# A nanobody against HypA, side chain by side chain

The target was the bacterial hydrogenase maturation factor HypA.

Target sequence: MHEGAIIHSIFETAKTIKEKENLKEISKIKIIVGQMHQVVEEIMFMYFDFMKKEYEGFENSELKIENINIKILCNHCGKTSEINEPVFVCPHCGSMETEIIAGNELHIASLEGMQNS

Starting nanobody, numbered sequentially rather than by an antibody scheme: QVQLQESGGGLVQPGGSLRLSCAASGGTISGYVMSWVRQAPGEGREWVSSITWNGGKTFYADSVKGRFTIARDNVKNTLYLLMDSLKSDDTAVYYCAKLDADGSSTATIHWGQGTQVTVSS

Computed backbone of the complex, before any changes:
């Protein structure tokens, strides 16, 4: 499942960050997700709540998702457009000569927790 | 609020032709960029063709240039896709899309229900 693979990757990365930053208990993981990934947030939260019990120190953590819209640049009319789903046609002029300039992000923005003393 | 309903799909032999229609209700297509988008099983969406709000310019994916023709009738509130020289690679569900840019930096897309096109020998 697409969302499940993303959540698994998030926990593996967060585990590494937790160790590097000498954190004991994690309370919040904030991720940035570009709309090119087309995640279903309910399914993301479902996998997160299921999997967090398998990672030491994450059992009481919560997931926060910040969505980034897709931005396309039209090479025909020069305008940029913001959309919340993959569109490769300029909404202003109809040209298909477009390129995606934002919306492909997928990473941890912050990890909050209690340090080891 | 616009509702888009495609029709005209079906089973056709390679080399054959079909005409797809997209009837709009609850809103107008006049003044908006309109597009045809297709999706084969297990694949992402592929933008096929688009047409300006007044029909003055048309655009096509390289995979369909010379074979497909997009047209619109703003009076009948209907978008068309004329498909000639069909190939097995054209097999997909075809969707009509209204691109609502309404002068803002954020565009909204209104999708139709889709019509199946199957090209098989």
């Amino acid at each position: 499942m697409h969302e499940g693979a993303i959540i698994h990757s998030i926990f593996e990365t967060a585990k590494t960050i937790k160790e590097k930053e000498n954190l004991k208990e994690i309370s919040k993981i904030k991720i940035i997700v570009g709309q090119m990934h087309q995640v279903v947030e309910e399914i993301m939260f479902m996998y997160f709540d299921f999997m967090k019990k398998e990672y030491e120190g994450f059992e009481n953590s919560e997931l926060k998702i910040e969505n980034i819209n897709i931005k396309i640049l039209c090479n025909h009319c020069g305008k940029t457009s913001e959309i919340n789903e993959p569109v490769f046609v300029c909404p202003h002029c109809g040209s298909m000569e477009t390129e995606i300039i934002a919306g492909n992000e997928l990473h941890i923005a912050s990890l909050e927790g209690m340090q080891n003393s | 609020q616009v509702q888009l309903q495609e029709s005209g799909g079906g089973l056709v032999q390679p080399g054959g032709s079909l005409r797809l229609s997209c009837a709009a209700s609850g809103g107008t297509i006049s003044g908006y960029v309109m597009s045809w988008v297709r999706q084969a099983p297990g694949e992402g969406r592929e933008w096929v063709s688009s047409i300006t709000w007044n029909g003055g310019k048309t655009f096509y994916a390289d995979s369909v240039k010379g074979r497909f023709t997009i047209a619109r009738d703003n009076v009948k509130n209907t978008l068309y896709l004329l498909m000639d020289s069909l190939k097995s690679d054209d097999t997909a569900v075809y969707y009509c899309a209204k691109l609502d840019a309404d002068g803002s930096s954020t565009a909204t897309i209104h999708w139709g229900q889709g019509t199946q096109v199957t090209v098989s020998s």

The structures here were modeled, and every binding effect drawn from them is a prediction, not a measurement.

## Side chains in CDR2 and CDR3

Under p.Phe59Glu, predicted affinity for the target went down. In the starting design, this CDR2 phenylalanine lay against HypA's His76, Gly94 and Ser95. The glutamate candidate could not be placed reliably, perhaps because a small, charged group was a poor substitute for a broad ring. The starting design remained the incumbent, the best design so far and the base for the next edit.

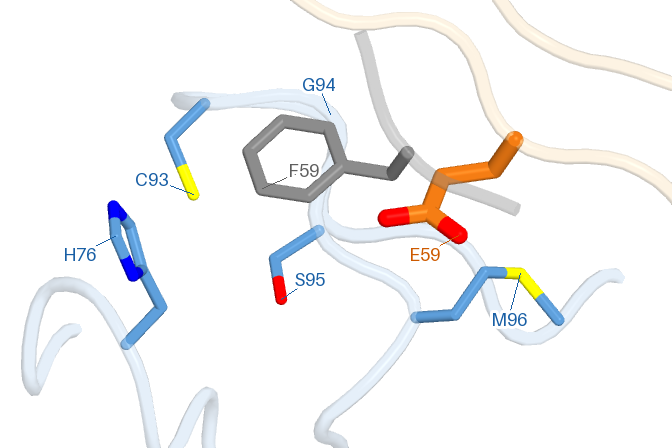
The p.Phe59Glu edit near HypA's His76, Gly94 and Ser95, with the old side chain gray, the new one orange and target residues blue. Each close-up shows one of several predicted models, with close polar atoms joined by dashes; some don't hold up in repeat predictions, and the text doesn't count them.

Computed for p.Thr106Tyr: tighter binding to the target. Threonine at this CDR3 position had only grazed HypA's Glu82, whereas tyrosine rested against it. The larger ring probably covered more of that strand residue. The edit was carried forward.

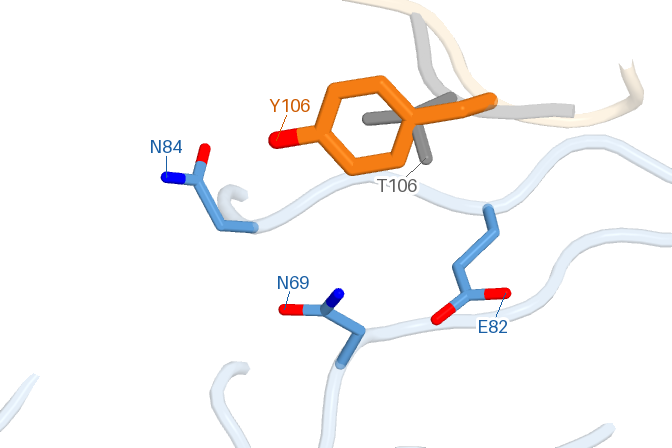
The p.Thr106Tyr edit with HypA's Asn69, Glu82 and Asn84.

Here's what p.Ala101Val did to this binder: it raised predicted affinity. In the incumbent, this CDR3 alanine touched HypA's Pro91. Valine reached both Pro91 and His92, while the binder's Ala107 gained contact with target Ile83. A little more nonpolar bulk seems to have improved the fit, and this candidate became the incumbent.

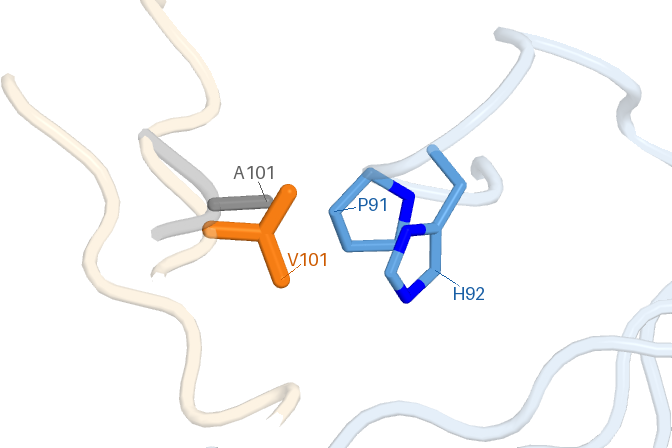
The p.Ala101Val edit beside HypA's Pro91 and His92.

## Along the target's Val89–Ser95 loop

Where p.Val33Tyr was made, modeled affinity fell sharply. The CDR1 valine had nestled against HypA's Pro91, Cys93 and Gly94, and with tyrosine no trustworthy binding arrangement emerged. The ring may have been too large for a spot so close to the target loop. Valine stayed.

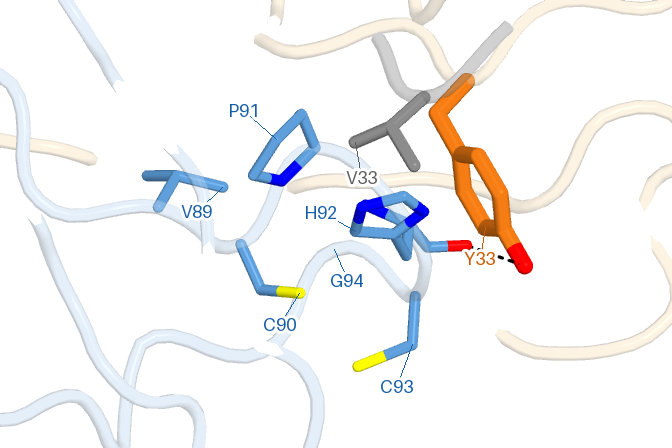
The p.Val33Tyr edit with HypA's Val89 through Gly94.

The p.Phe59Gly variant was predicted to bind far less avidly than the incumbent. The edit removed the ring that covered HypA's Gly94 and Ser95, leaving the binder's position uncertain. Together with the glutamate result, this suggested that the ring's surface mattered, although glycine may also have loosened CDR2. Phenylalanine was retained.

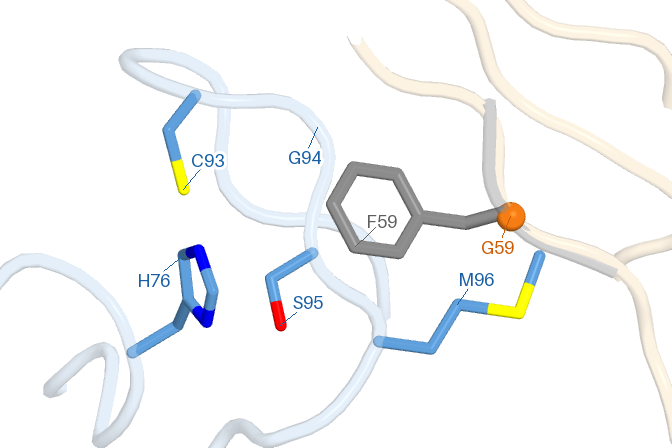
The p.Phe59Gly variant laid onto the earlier design's pose, near HypA's His76, Gly94 and Ser95.

As a variant of the incumbent, p.Leu99Trp was a much weaker binder in the predictions. Leucine in CDR3 had made nonpolar contact with HypA's Val89 and Pro91. The tryptophan candidate gave no dependable pose, so crowding by its rigid double ring was only a plausible explanation. It was set aside.

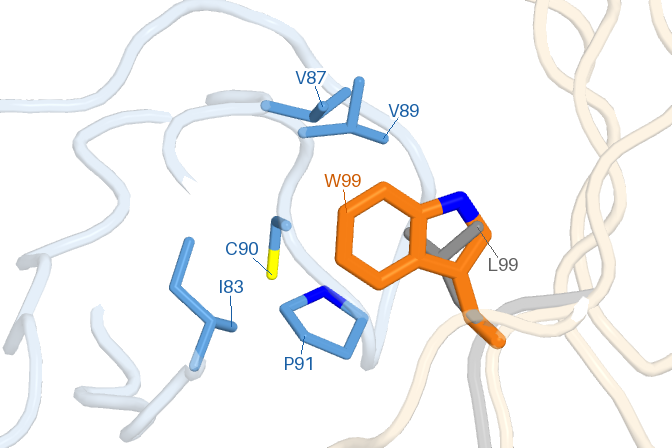
The p.Leu99Trp edit among HypA's Ile83, Val87, Val89 and Pro91.

Under p.Val33His, computed affinity went down steeply. Valine's fit against target Pro91, Cys93 and Gly94 gave way to a complex too uncertain to interpret. Histidine is smaller than tyrosine, but still bulkier and more polar than valine, and either property could have hurt. The incumbent stood.

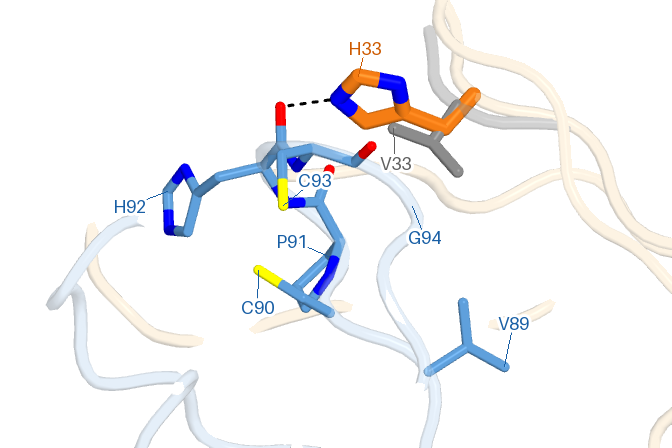
The p.Val33His edit near HypA's Pro91, Cys93 and Gly94.

Computed for p.Val33Trp: far weaker binding to the target. Again, no credible arrangement replaced valine's contacts with HypA's Pro91, Cys93 and Gly94, and the edit was dropped. Rings of differing chemistry had now fared similarly here, pointing to size or shape as the likely common problem.

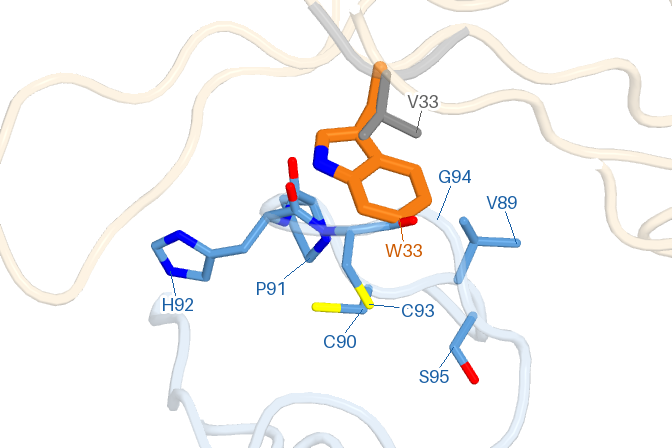
The p.Val33Trp variant laid onto the earlier design's pose, with HypA's Val89 through Ser95.

## Binder positions 52 and 109

Here's what p.Thr52Asn did: it raised the binder's predicted affinity. Both threonine and asparagine at this CDR2 position merely brushed HypA's Cys93, so the contacts did not explain the gain. Asn52 joined Tyr106 and Val101 in the incumbent.

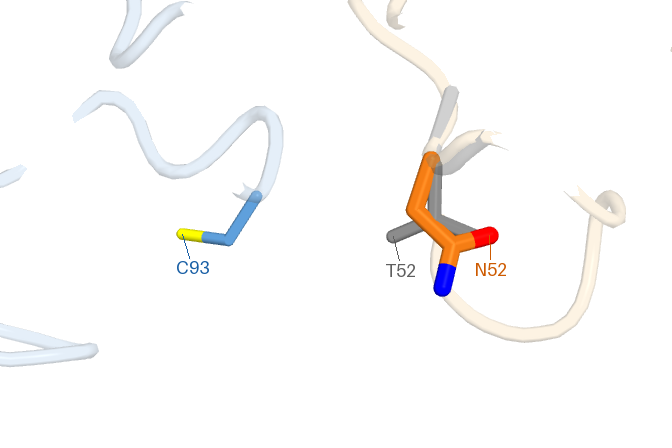
The p.Thr52Asn edit beside HypA's Cys93.

Where p.Ile109Met was made, expected affinity slipped. Methionine at this CDR3 position met the same target residues as isoleucine: Ile83, Glu85 and Val87. The unchanged partners offered no explanation, though a flexible side chain generally costs more to hold still than a branched one. Isoleucine stayed.

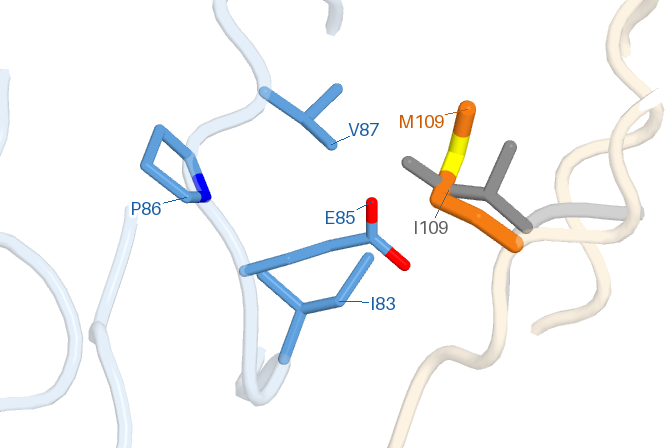
The p.Ile109Met edit with HypA's Ile83, Glu85, Pro86 and Val87.

## Around the target's Val87, Val89 and Pro91

The p.Leu99Trp variant, now built on the design carrying Asn52, was predicted to bind far less avidly than the incumbent. This time the model was interpretable: tryptophan kept leucine's contacts with HypA's Val89 and Pro91 and added Val87. Elsewhere, the binder's Trp47 traded target Val87 for Met96, its Ser50 lost target Val89, and its Ala107 lost target Ile83. The large ring apparently gained surface at its neighbors' expense, and leucine was kept.

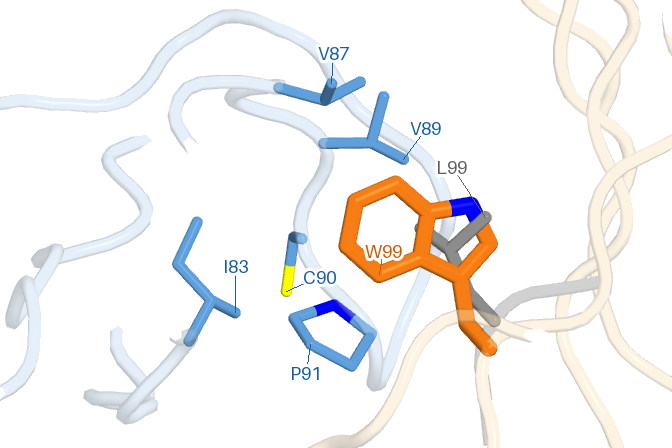
The p.Leu99Trp edit with HypA's Ile83, Val87, Val89, Cys90 and Pro91.

As a variant of the incumbent, p.Ser50Phe was modeled as a much weaker binder. The CDR2 serine had touched HypA's Val89 and Gly94 and formed a hydrogen bond to the Gly94 backbone. Phenylalanine lacks the hydroxyl for that bond and needs much more room, which may be why no convincing complex emerged. The edit was discarded.

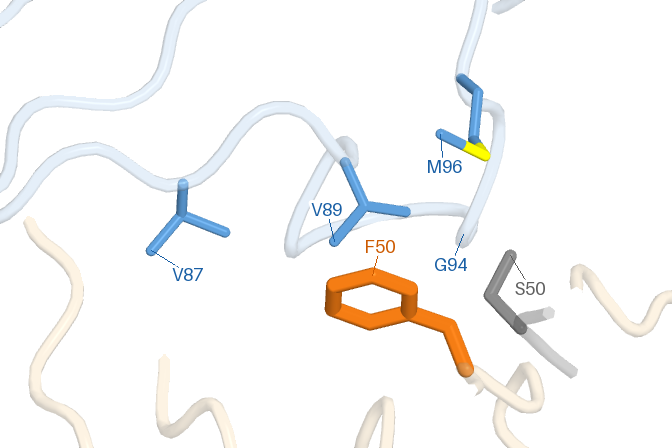
The p.Ser50Phe edit among HypA's Val87, Val89, Gly94 and Met96.

Under p.Ser50Tyr, predicted affinity went far down. This candidate also lacked a reliable placement. Tyrosine has a hydroxyl, but probably held it too far out to reproduce serine's bond to target Gly94, while bringing all the bulk of phenylalanine. Serine remained.

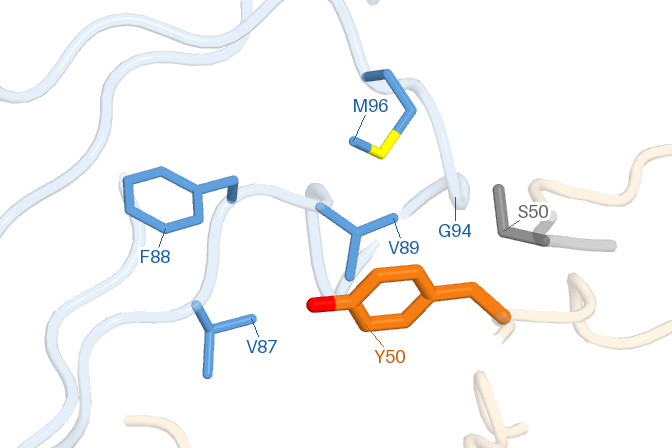
The p.Ser50Tyr edit near HypA's Val87, Phe88, Val89, Gly94 and Met96.

Computed for p.Ala107Arg: much weaker binding to the target. Arginine preserved this CDR3 alanine's backbone-to-backbone hydrogen bond with HypA's Glu82 and its contacts with Ile83 and Pro91. It also added hydrogen bonds to the target backbone at Glu85, Val87 and Val89.

The surroundings shifted, however. The binder's Trp47, Phe59 and Trp111 picked up target Met96, His76 and Val87, respectively, but its Trp47 lost target Val87 and Phe88, and its Ser50 lost target Val89. Disturbed packing and the cost of burying a charge may have outweighed the new bonds. Alanine was kept.

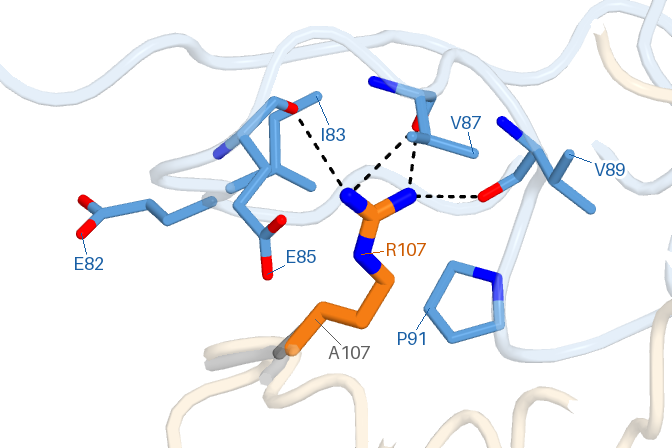
The p.Ala107Arg edit with HypA's Glu82, Ile83, Glu85, Val87, Val89 and Pro91.

## Beside the target's Glu82 and Cys93

Here's what p.Tyr106His did to this binder: it left predicted affinity about the same. Histidine lay against HypA's Glu82 as tyrosine had, and added a hydrogen bond to it. Either ring seemed sufficient, perhaps because the new bond only replaced one with water. The incumbent kept tyrosine.

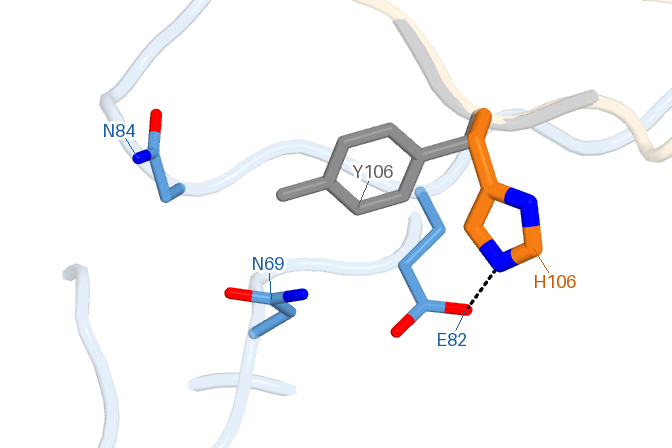
The p.Tyr106His edit with HypA's Asn69, Glu82 and Asn84.

Where p.Asn52Ser was made, computed affinity was essentially preserved. Serine, like asparagine, only skimmed HypA's Cys93. Both small polar residues appeared acceptable, and asparagine stayed.

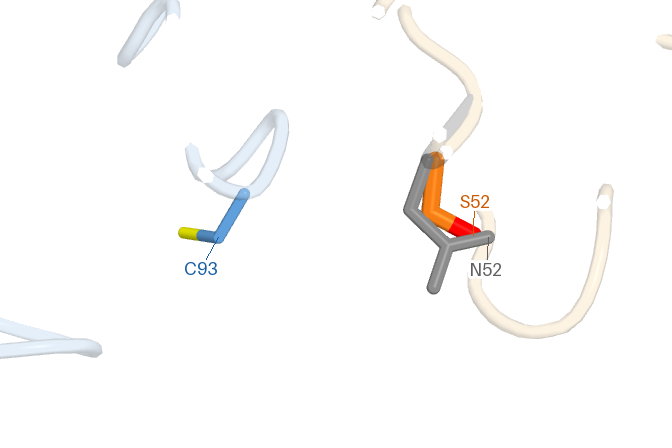
The p.Asn52Ser edit beside HypA's Cys93.

The p.Asn52Leu variant was expected to bind far less avidly than the incumbent. Leucine made fuller contact with HypA's Cys93 than asparagine had, so contact alone did not explain the loss. The position may have preferred a polar side chain, although threonine's poorer showing suggested that shape mattered too. The edit was not kept.

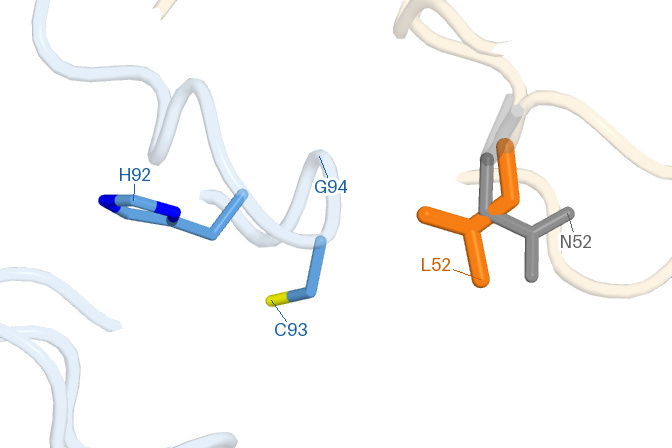
The p.Asn52Leu edit near HypA's His92, Cys93 and Gly94.

## The interface as a whole

The best design overall carried p.Thr52Asn + p.Ala101Val + p.Thr106Tyr. It was predicted to bind far better than the starting nanobody, with moderate confidence in its modeled interface.

Final sequence: QVQLQESGGGLVQPGGSLRLSCAASGGTISGYVMSWVRQAPGEGREWVSSINWNGGKTFYADSVKGRFTIARDNVKNTLYLLMDSLKSDDTAVYYCAKLDVDGSSYATIHWGQGTQVTVSS

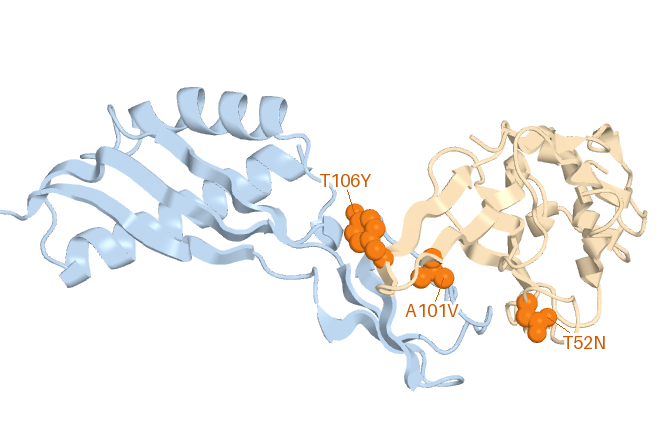
The final complex, with HypA pale blue, the nanobody pale orange and the side chains that differ from the start as orange spheres.

The predictions favored a binder that followed HypA's strand at Thr80–Ile83 and fitted closely against the loop beyond it. Along the strand, the binder's Ser105 and Ala107 paired their backbones with that of target Glu82, and a tyrosine or histidine ring was favored at binder position 106. In the framework, Trp47 covered target Val87, Phe88 and Val89, while Arg45 formed a salt bridge and Trp111 a hydrogen bond with target Glu85. Those framework residues and Ser105 were never varied.

Against the loop, the models preferred modest nonpolar side chains on the binder: valine at 33 and 101, leucine at 99, alanine at 107 and isoleucine at 109. They also favored phenylalanine's broad face at 59, a small hydrogen-bonding serine at 50, and asparagine or serine at 52.

The predictions argued against aromatic rings at binder positions 33, 50 and 99, arginine at 107, leucine at 52, methionine at 109 and loss of the ring at 59. Extra contacts were no guarantee of tighter predicted binding, especially when neighboring residues lost their own.